Designing a minibinder against a winged helix DNA-binding protein

The target is a winged helix DNA-binding protein from Actinomycetota, or possibly one domain of it: MAAEPNIGVLLFIAYRSLENHVFAELAAAGHDDITQAQAKLLQRVDEDGSRLSDLAESAQVTKQTAGYLVDQLEKAGYVERTIDPADARARLVRLTAQARALRPVGDAAVAEVEARWTAHLGKRRMDQLHDILTRLREITDPYLDR

The starting binder has 84 residues: SEDEEYEKREKELKKAMTKRVKEFIKKGDFSAKKVKELFSSLIDIAKEMGFDLEEPRPQAHMEVFLAEARTDVLYAYLLKKYSQ

Predicted starting complex, target first:
Amino acid sequence: MAAEPNIGVLLFIAYRSLENHVFAELAAAGHDDITQAQAKLLQRVDEDGSRLSDLAESAQVTKQTAGYLVDQLEKAGYVERTIDPADARARLVRLTAQARALRPVGDAAVAEVEARWTAHLGKRRMDQLHDILTRLREITDPYLDR
Amino acid sequence: SEDEEYEKREKELKKAMTKRVKEFIKKGDFSAKKVKELFSSLIDIAKEMGFDLEEPRPQAHMEVFLAEARTDVLYAYLLKKYSQ
Repeated sequence: MAAEPNIGVLLFIAYRSLENHVFAELAAAGHDDITQAQAKLLQRVDEDGSRLSDLAESAQVTKQTAGYLVDQLEKAGYVERTIDPADARARLVRLTAQARALRPVGDAAVAEVEARWTAHLGKRRMDQLHDILTRLREITDPYLDR
Repeated sequence: SEDEEYEKREKELKKAMTKRVKEFIKKGDFSAKKVKELFSSLIDIAKEMGFDLEEPRPQAHMEVFLAEARTDVLYAYLLKKYSQ
């Protein structure tokens, strides 16, 4: 009998299961021309655009790797590089309409996972899980209240 | 064009490496030795297909692929370890 998984293992399994489902639903909806790494990078692009260095930092990859991913996304039509309106010497990576169309598909995929977890746990426990994670975020999210 | 041919080779590389990772996970031997052999073999596949891993583009491709493969292998390992 294996030892019981610790909280880190439990969180990883739950999150990875959610992440894999979202990616599978994007592919099933016709977005099978991007990789999971590319889809995850798209999630980090700010509404007003992001600098490549900020994307690399938030995605925890090198600037070279972020550049590679952005180049592939640009060729596939999911991002474009534009002049930063606040600083004409800088470029921003911005989502195209094609990339913005991913949001409702992703939101629906998350809702499906939440529905399955709710059916398994019951609504009361699912609500408790959400509340617990929200409270835990107060000490795990370094950008909360910033 | 040459760019289209290069992209086709990249897609074929990704397909071959993905197949190797899936076969590895299906076999279910997650010992440190076997995991090391898996990742060495992915690098070998890229070299055998003619990619120069000192060039920035194939280097970035491998960095991305290997990071995702490590996560997939870890996930599969943990599912197996705790599926008693």

The binder's third helix lies across a hydrophobic patch on the target (Pro5, Val9, Phe12, Ile13), past the positively charged Arg16 and Lys40, and over Thr65, Tyr68 and Leu69. Its first helix reaches the target's Thr35 and Lys75. All structures and binding outcomes here come from computer predictions, not measurements. Each design mutates the template, meaning the best binder so far.

What happens with L78I and K81M, when the leucine rests on target Val9 and Phe12 and the lysine grazes Ala2? The design scores far below the template. No reliable complex emerges, so contacts cannot tell us why.

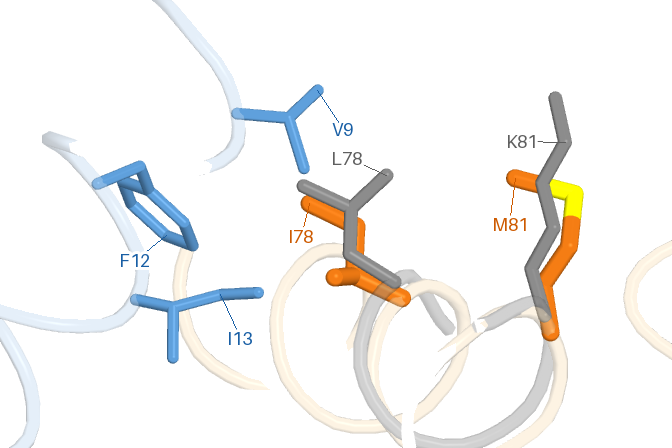
L78I and K81M near target Val9, Phe12 and Ile13, with old side chains gray, new ones orange and target residues blue. Here and below, any dashes link polar atoms that lie close in one sampled model; a bond that most other predictions lack is treated as absent in the text.

What about A60G and E68D, where the alanine sits against target Thr65 and Tyr68 and the glutamate forms salt bridges with Arg16 and Lys40? Predicted binding is much weaker, and the binder's placement becomes uncertain. Glycine may loosen the helix, or the shorter aspartate may fall short of its partners.

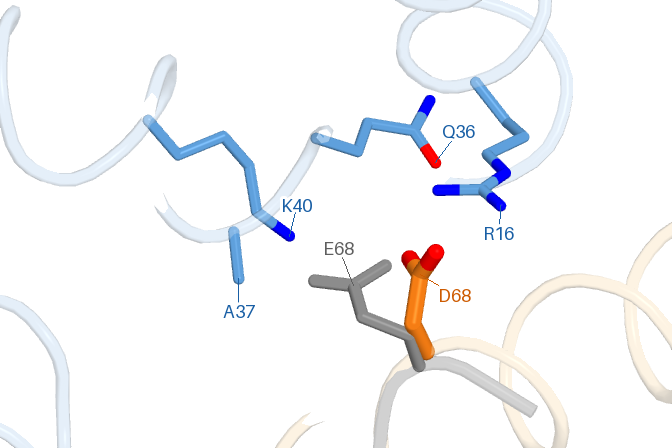
E68D beside target Arg16, Gln36, Ala37 and Lys40.

Binder Asp3 has no lasting partner, while Leu78 covers target Val9 and Phe12. How do D3E and L78Y fare? The modelled interface improves, and both mutations enter the template. The longer glutamate reaches a salt bridge with target Lys75, and the tyrosine extends the packing to Ile13. Either could explain the gain.

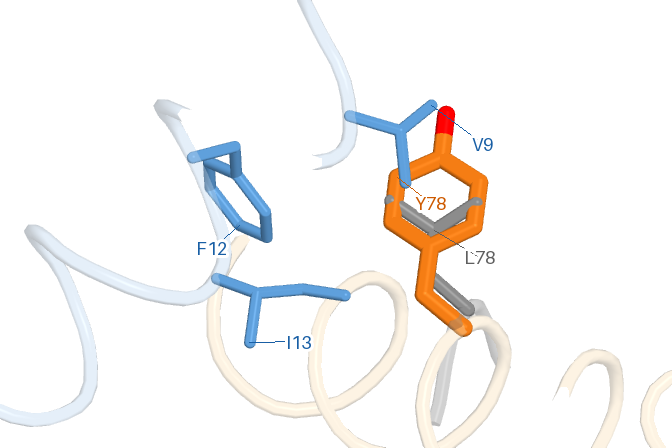
L78Y beside target Val9, Phe12 and Ile13.

What follows from H61F, at a contact with target Tyr68, and L66F, which has no steady target contact? Predicted binding is about the same, so the template stays. Binder Phe61 meets Tyr68 as histidine does, and Phe66 remains unengaged. A new hydrogen bond from binder Glu10 to Tyr68 brings no evident net gain.

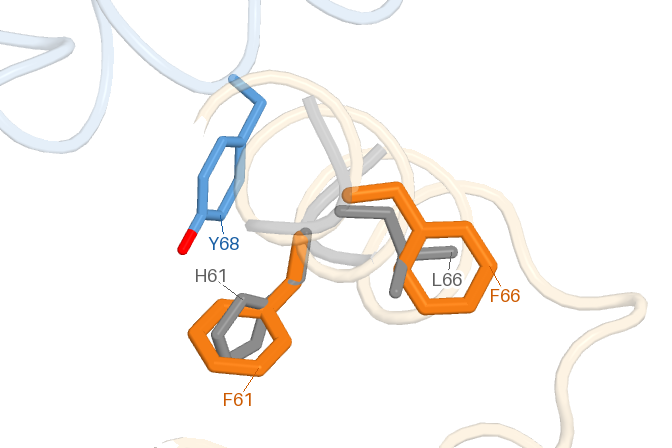
H61F and L66F, with target Tyr68.

Binder Glu7 pairs with target Lys75, while binder Arg57 leans on Tyr68 close to that same positive charge. What do E7K and R57M do? The design is expected to be a weaker binder. Methionine keeps the Tyr68 contact, but the new lysine faces Lys75, and binder Glu3 stops packing there. Turning attraction into repulsion is the likely cost.

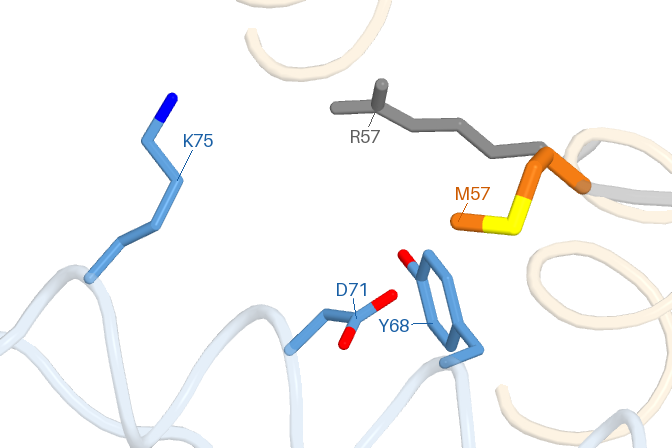
R57M beside target Tyr68, Asp71 and Lys75.

Suppose we combine H61F, beside target Tyr68, with T71S, against Phe12 and Arg16, and Y78L, over Val9, Phe12 and Ile13? This design scores above the template and replaces it. The serine hydrogen-bonds with target Arg16, including through backbone. Binder Glu10 and Glu63 gain hydrogen bonds to target Tyr68 and Thr62, respectively, while binder Glu68 trades its salt bridges for a bond to Ala37's backbone. Since H61F has looked neutral and leucine gives up Ile13, serine is a plausible contributor, though it is not tested alone.

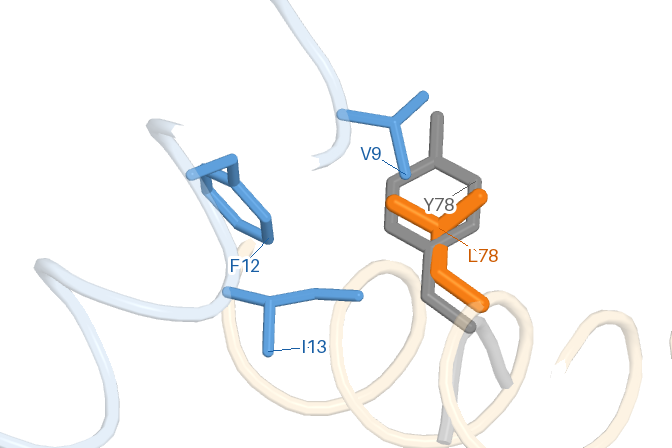
Y78L beside target Val9, Phe12 and Ile13.

Where do R57Q, E63S and S71T lead, given that the old residues respectively touch target Tyr68, bond to Thr62 and Thr65, and bond to Arg16? The modelled interface deteriorates sharply. Glutamine still meets Tyr68, but the new serine only brushes Thr65, and threonine rests against Phe12 and Arg16 without bonding. The lost hydrogen bonds probably matter.

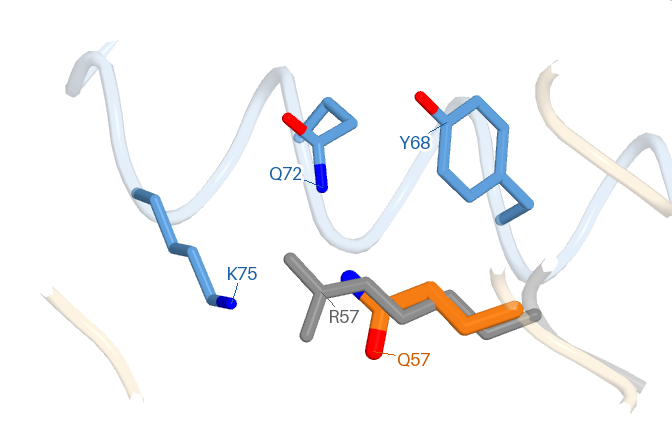
R57Q beside target Tyr68, Gln72 and Lys75.

Binder Ser71 bonds to target Arg16, and binder Tyr75 covers Phe12, Ile13 and Arg16. What should we expect of S71W and Y75D? Predicted binding is far weaker, with no dependable bound arrangement. Tryptophan may crowd the site, and aspartate would put a charge against a hydrophobic surface.

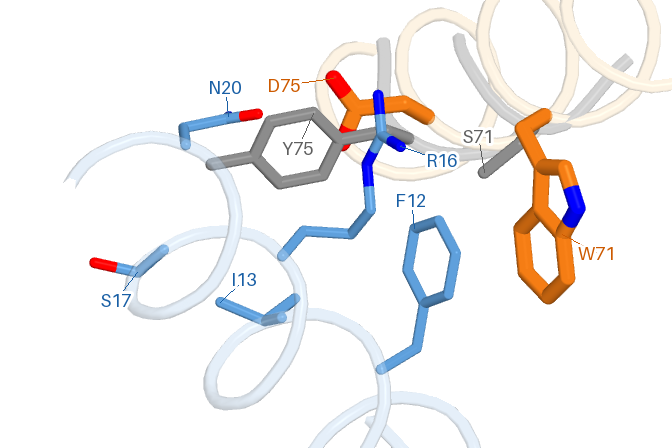
Y75D and S71W near target Phe12, Ile13, Arg16, Ser17 and Asn20.

And if S71W, at that Arg16 contact, comes instead with E7Y, at the salt bridge to target Lys75? The design scores far below the template. Tyrosine lies against Lys75 and tryptophan against Phe12. This packing seems a poor exchange for the polar contacts, even though binder Glu68 recovers its salt bridges.

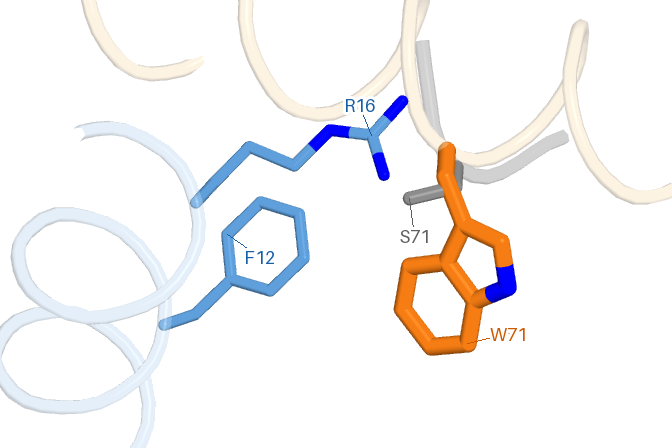
S71W beside target Phe12 and Arg16.

How about E7D, shortening the acid paired with target Lys75, together with K14M, where the lysine skims Thr35? Predicted binding is stronger, and both mutations are carried forward. Aspartate keeps the salt bridge and methionine still only skims Thr35, so the local contacts do not explain the gain. Elsewhere, binder Glu68 regains target Lys40 and packs against Ala37 instead of bonding to it, perhaps reflecting a subtle change in fit.

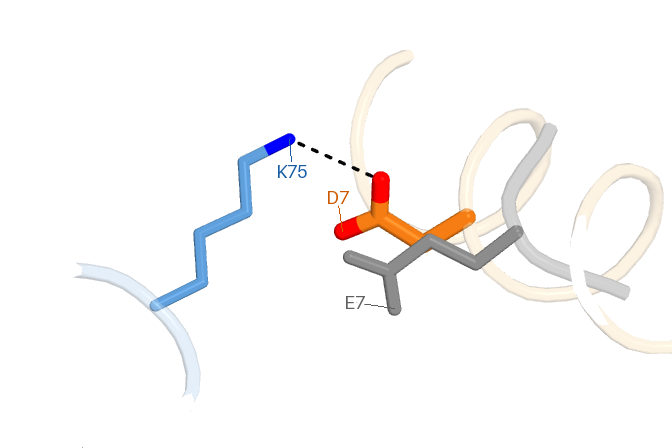
E7D beside target Lys75.

What comes of D7E and S71T, each adding one carbon, at the salt bridge to target Lys75 and the hydrogen bonds to Arg16? The modelled interface deteriorates greatly. The salt bridge survives, but threonine again packs against Phe12 and Arg16 without serine's bonds. That points toward position 71, although the acid's length may also count.

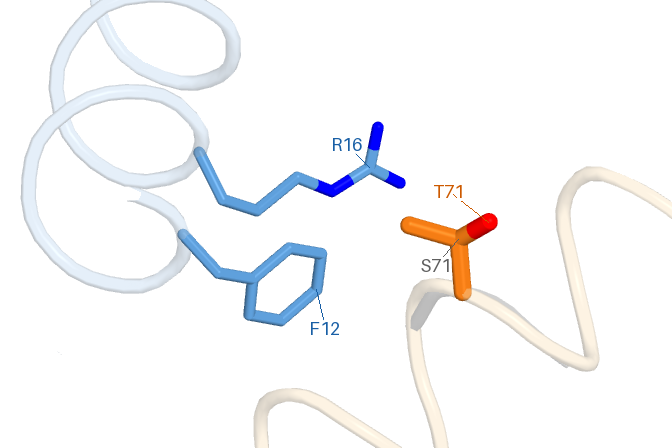
S71T beside target Phe12 and Arg16.

Binder Ala60 touches target Tyr68, while binder Ser71 and Asp72 hold Arg16. What is the effect of A60N, S71N and D72Q? The design is expected to be a much weaker binder. Its Asn60 bonds to target Gln64 and its Gln72 to Asn20, but its Asn71 hardly reaches Arg16, and the salt bridge is gone. The new bonds apparently cannot make up for releasing that arginine.

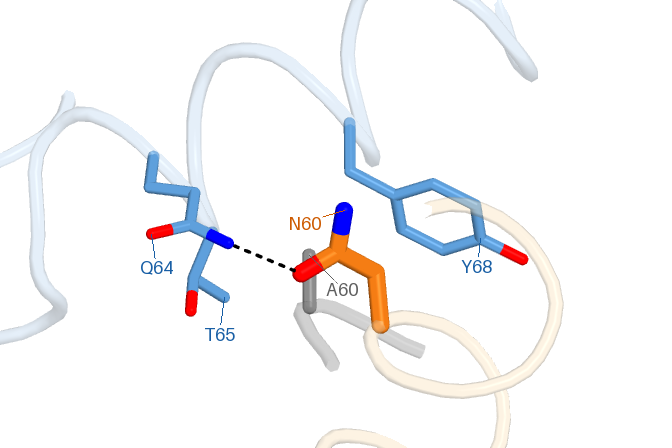
A60N beside target Gln64, Thr65 and Tyr68.

What if A60N comes with R57Q, so that both mutations change residues lying against target Tyr68? This design scores below the template. Asparagine again bonds to target Gln64, but binder Gln59 loses its own bond there. Binder Gln57 makes only glancing contacts and Glu10 stops packing against Tyr68, suggesting a looser hold on that ring.

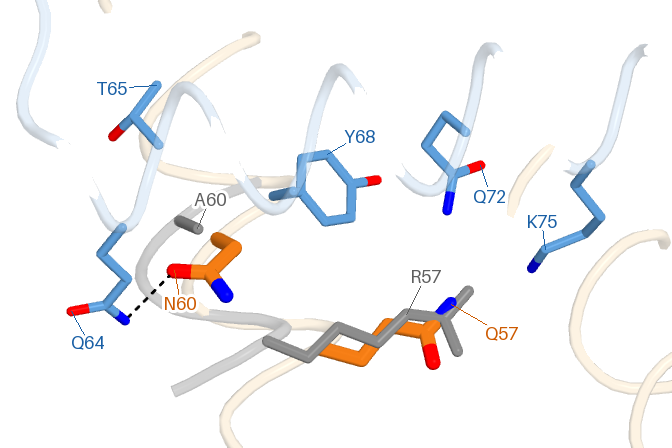
A60N and R57Q near target Gln64, Thr65, Tyr68, Gln72 and Lys75.

Binder Val64 meets target Leu69, and binder Tyr82 spans Ala2, Pro5 and Val9. How do V64Y and Y82I turn out? Predicted binding is much weaker. The new tyrosine adds target Ala37 and Thr65, while isoleucine retains only Pro5. Crowding at the first site or lost coverage at the second could be responsible.

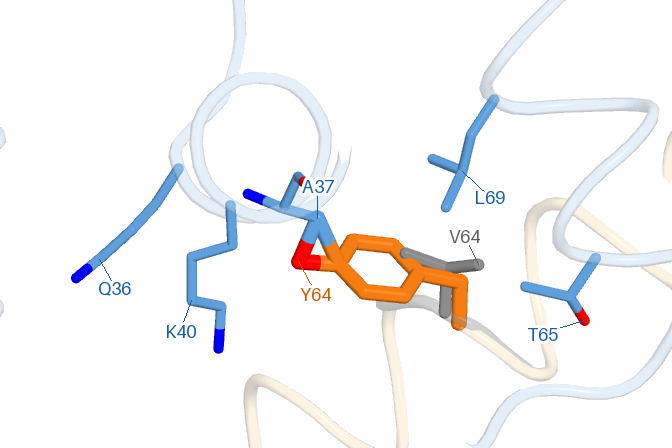
V64Y beside target Gln36, Ala37, Lys40, Thr65 and Leu69.

What do we get from E3K, F61T and Y75Q, which replace a partner of target Lys75, a ring against Tyr68, and a ring over Phe12, Ile13 and Arg16? The modelled interface deteriorates badly, and the binder shifts. Lysine finds no steady partner, threonine leaves Tyr68, and glutamine loses Ile13. Binder Asp7 also releases Lys75, so several anchors appear to fail together.

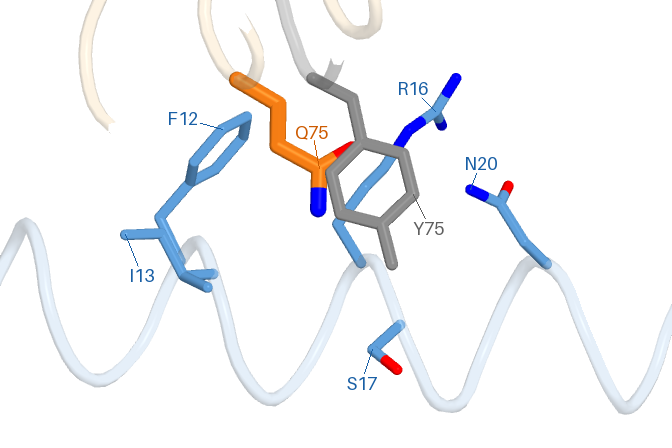
Y75Q beside target Phe12, Ile13, Arg16, Ser17 and Asn20.

V64L enlarges the residue against target Leu69, and S71A removes the hydroxyl beside Arg16. What is the balance? Predicted binding is weaker. Leucine adds contact with target Thr65 and Tyr68, but alanine only grazes Phe12 and Arg16. Small size alone may not be enough at position 71, though the leucine could share the blame.

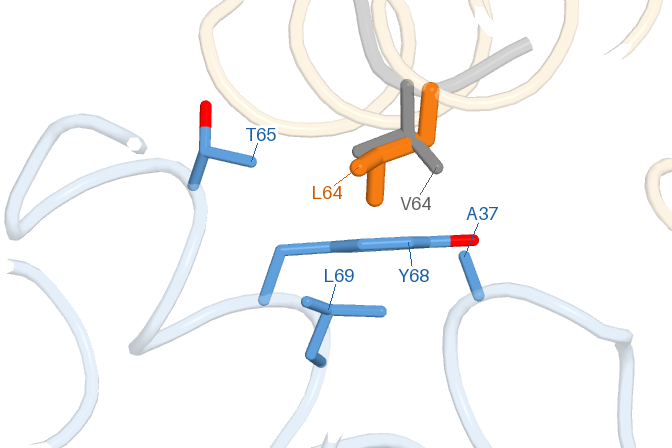
V64L beside target Ala37, Thr65, Tyr68 and Leu69.

How does the interface respond to A60W, at the contact with target Tyr68, and L78W, over Val9 and Phe12? The design scores below the template. The tryptophans add target Gln64 and Ile13, respectively, while binder Gln59 loses its bond to Gln64. The extra bulk may disturb more than it contributes.

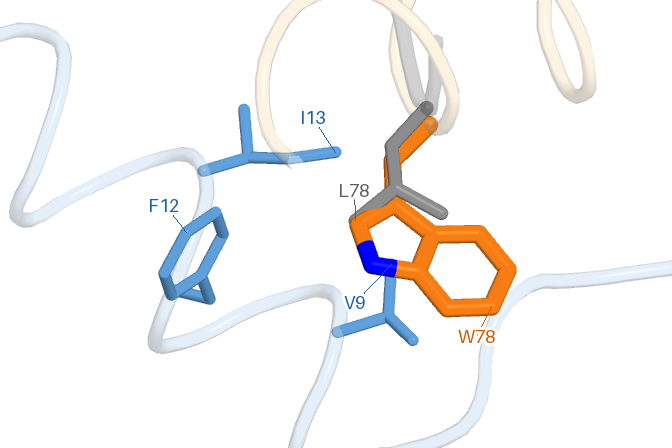
L78W beside target Val9, Phe12 and Ile13.

What about F61M, S71W and Y82R, where the old residues engage target Tyr68, Arg16, and the patch of Ala2, Pro5 and Val9? A far weaker binder is expected. Methionine keeps Tyr68, but tryptophan meets only Phe12 and arginine makes no lasting contact. The losses at positions 71 and 82 are the likelier causes.

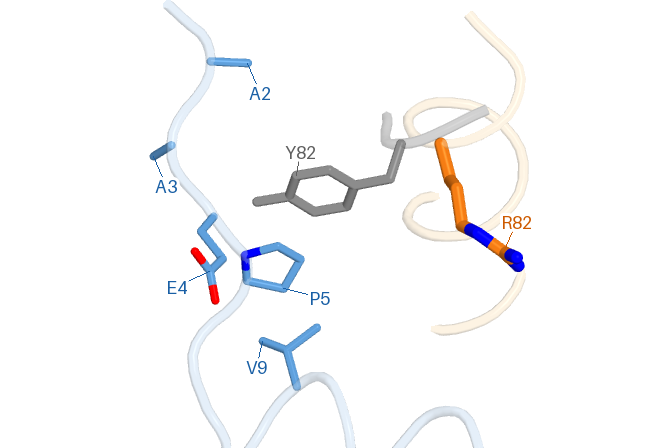
Y82R beside target Ala2, Ala3, Glu4, Pro5 and Val9.

Binder Asp7 pairs with target Lys75, and binder Tyr82 covers Ala2, Pro5 and Val9. Where do D7R and Y82H leave us? The design scores far below the template. Arginine puts a positive charge beside Lys75, while histidine bonds to the backbone of target Ala3 but packs only against Pro5. Repulsion and reduced coverage probably outweigh the new bond.

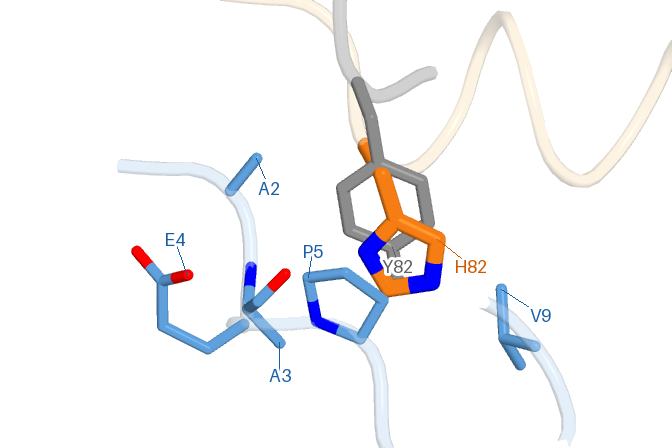
Y82H beside target Ala2, Ala3, Glu4, Pro5 and Val9.

The best design overall carries D3E, E7D, K14M, H61F and T71S, and its predicted binding is far stronger than the starting binder's: SEEEEYDKREKELMKAMTKRVKEFIKKGDFSAKKVKELFSSLIDIAKEMGFDLEEPRPQAFMEVFLAEARSDVLYAYLLKKYSQ

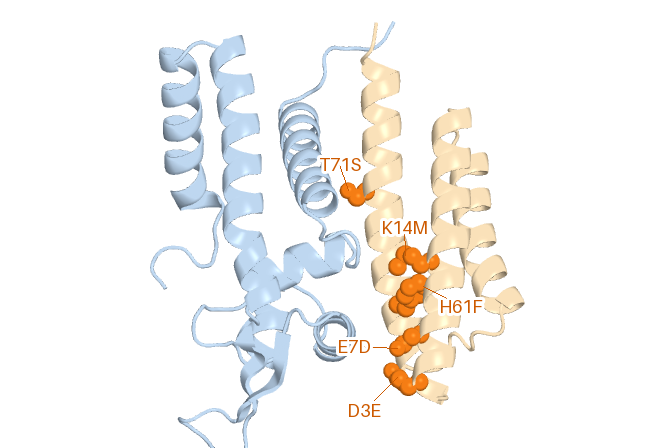
The final complex, with the target pale blue, the binder pale orange and side chains that differ from the start as orange spheres.

So what does this target want? Because the mutations come in groups, each preference is an inference. The predictions favor acids at binder positions 3 and 7, facing target Lys75, and a binder Glu68 that reaches Lys40. Target Arg16 appears best served by serine at position 71 with aspartate at 72. Around target Tyr68, the favored binder has Glu10, Arg57, Ala60 and a ring at 61, while its Glu63 bonds to Thr65 and its compact Val64 meets Leu69. Its Tyr75, Leu78 and Tyr82 cover the hydrophobic patch, helped by Leu74 and Leu79, and tyrosine also seems acceptable at 78.

The predictions disfavor positive charge at binder positions 3 and 7, larger residues at 60 and 64, and replacing Ser71, Tyr75 or Tyr82. Extra packing does not appear to repay the loss of a well-placed hydrogen bond or charge pair.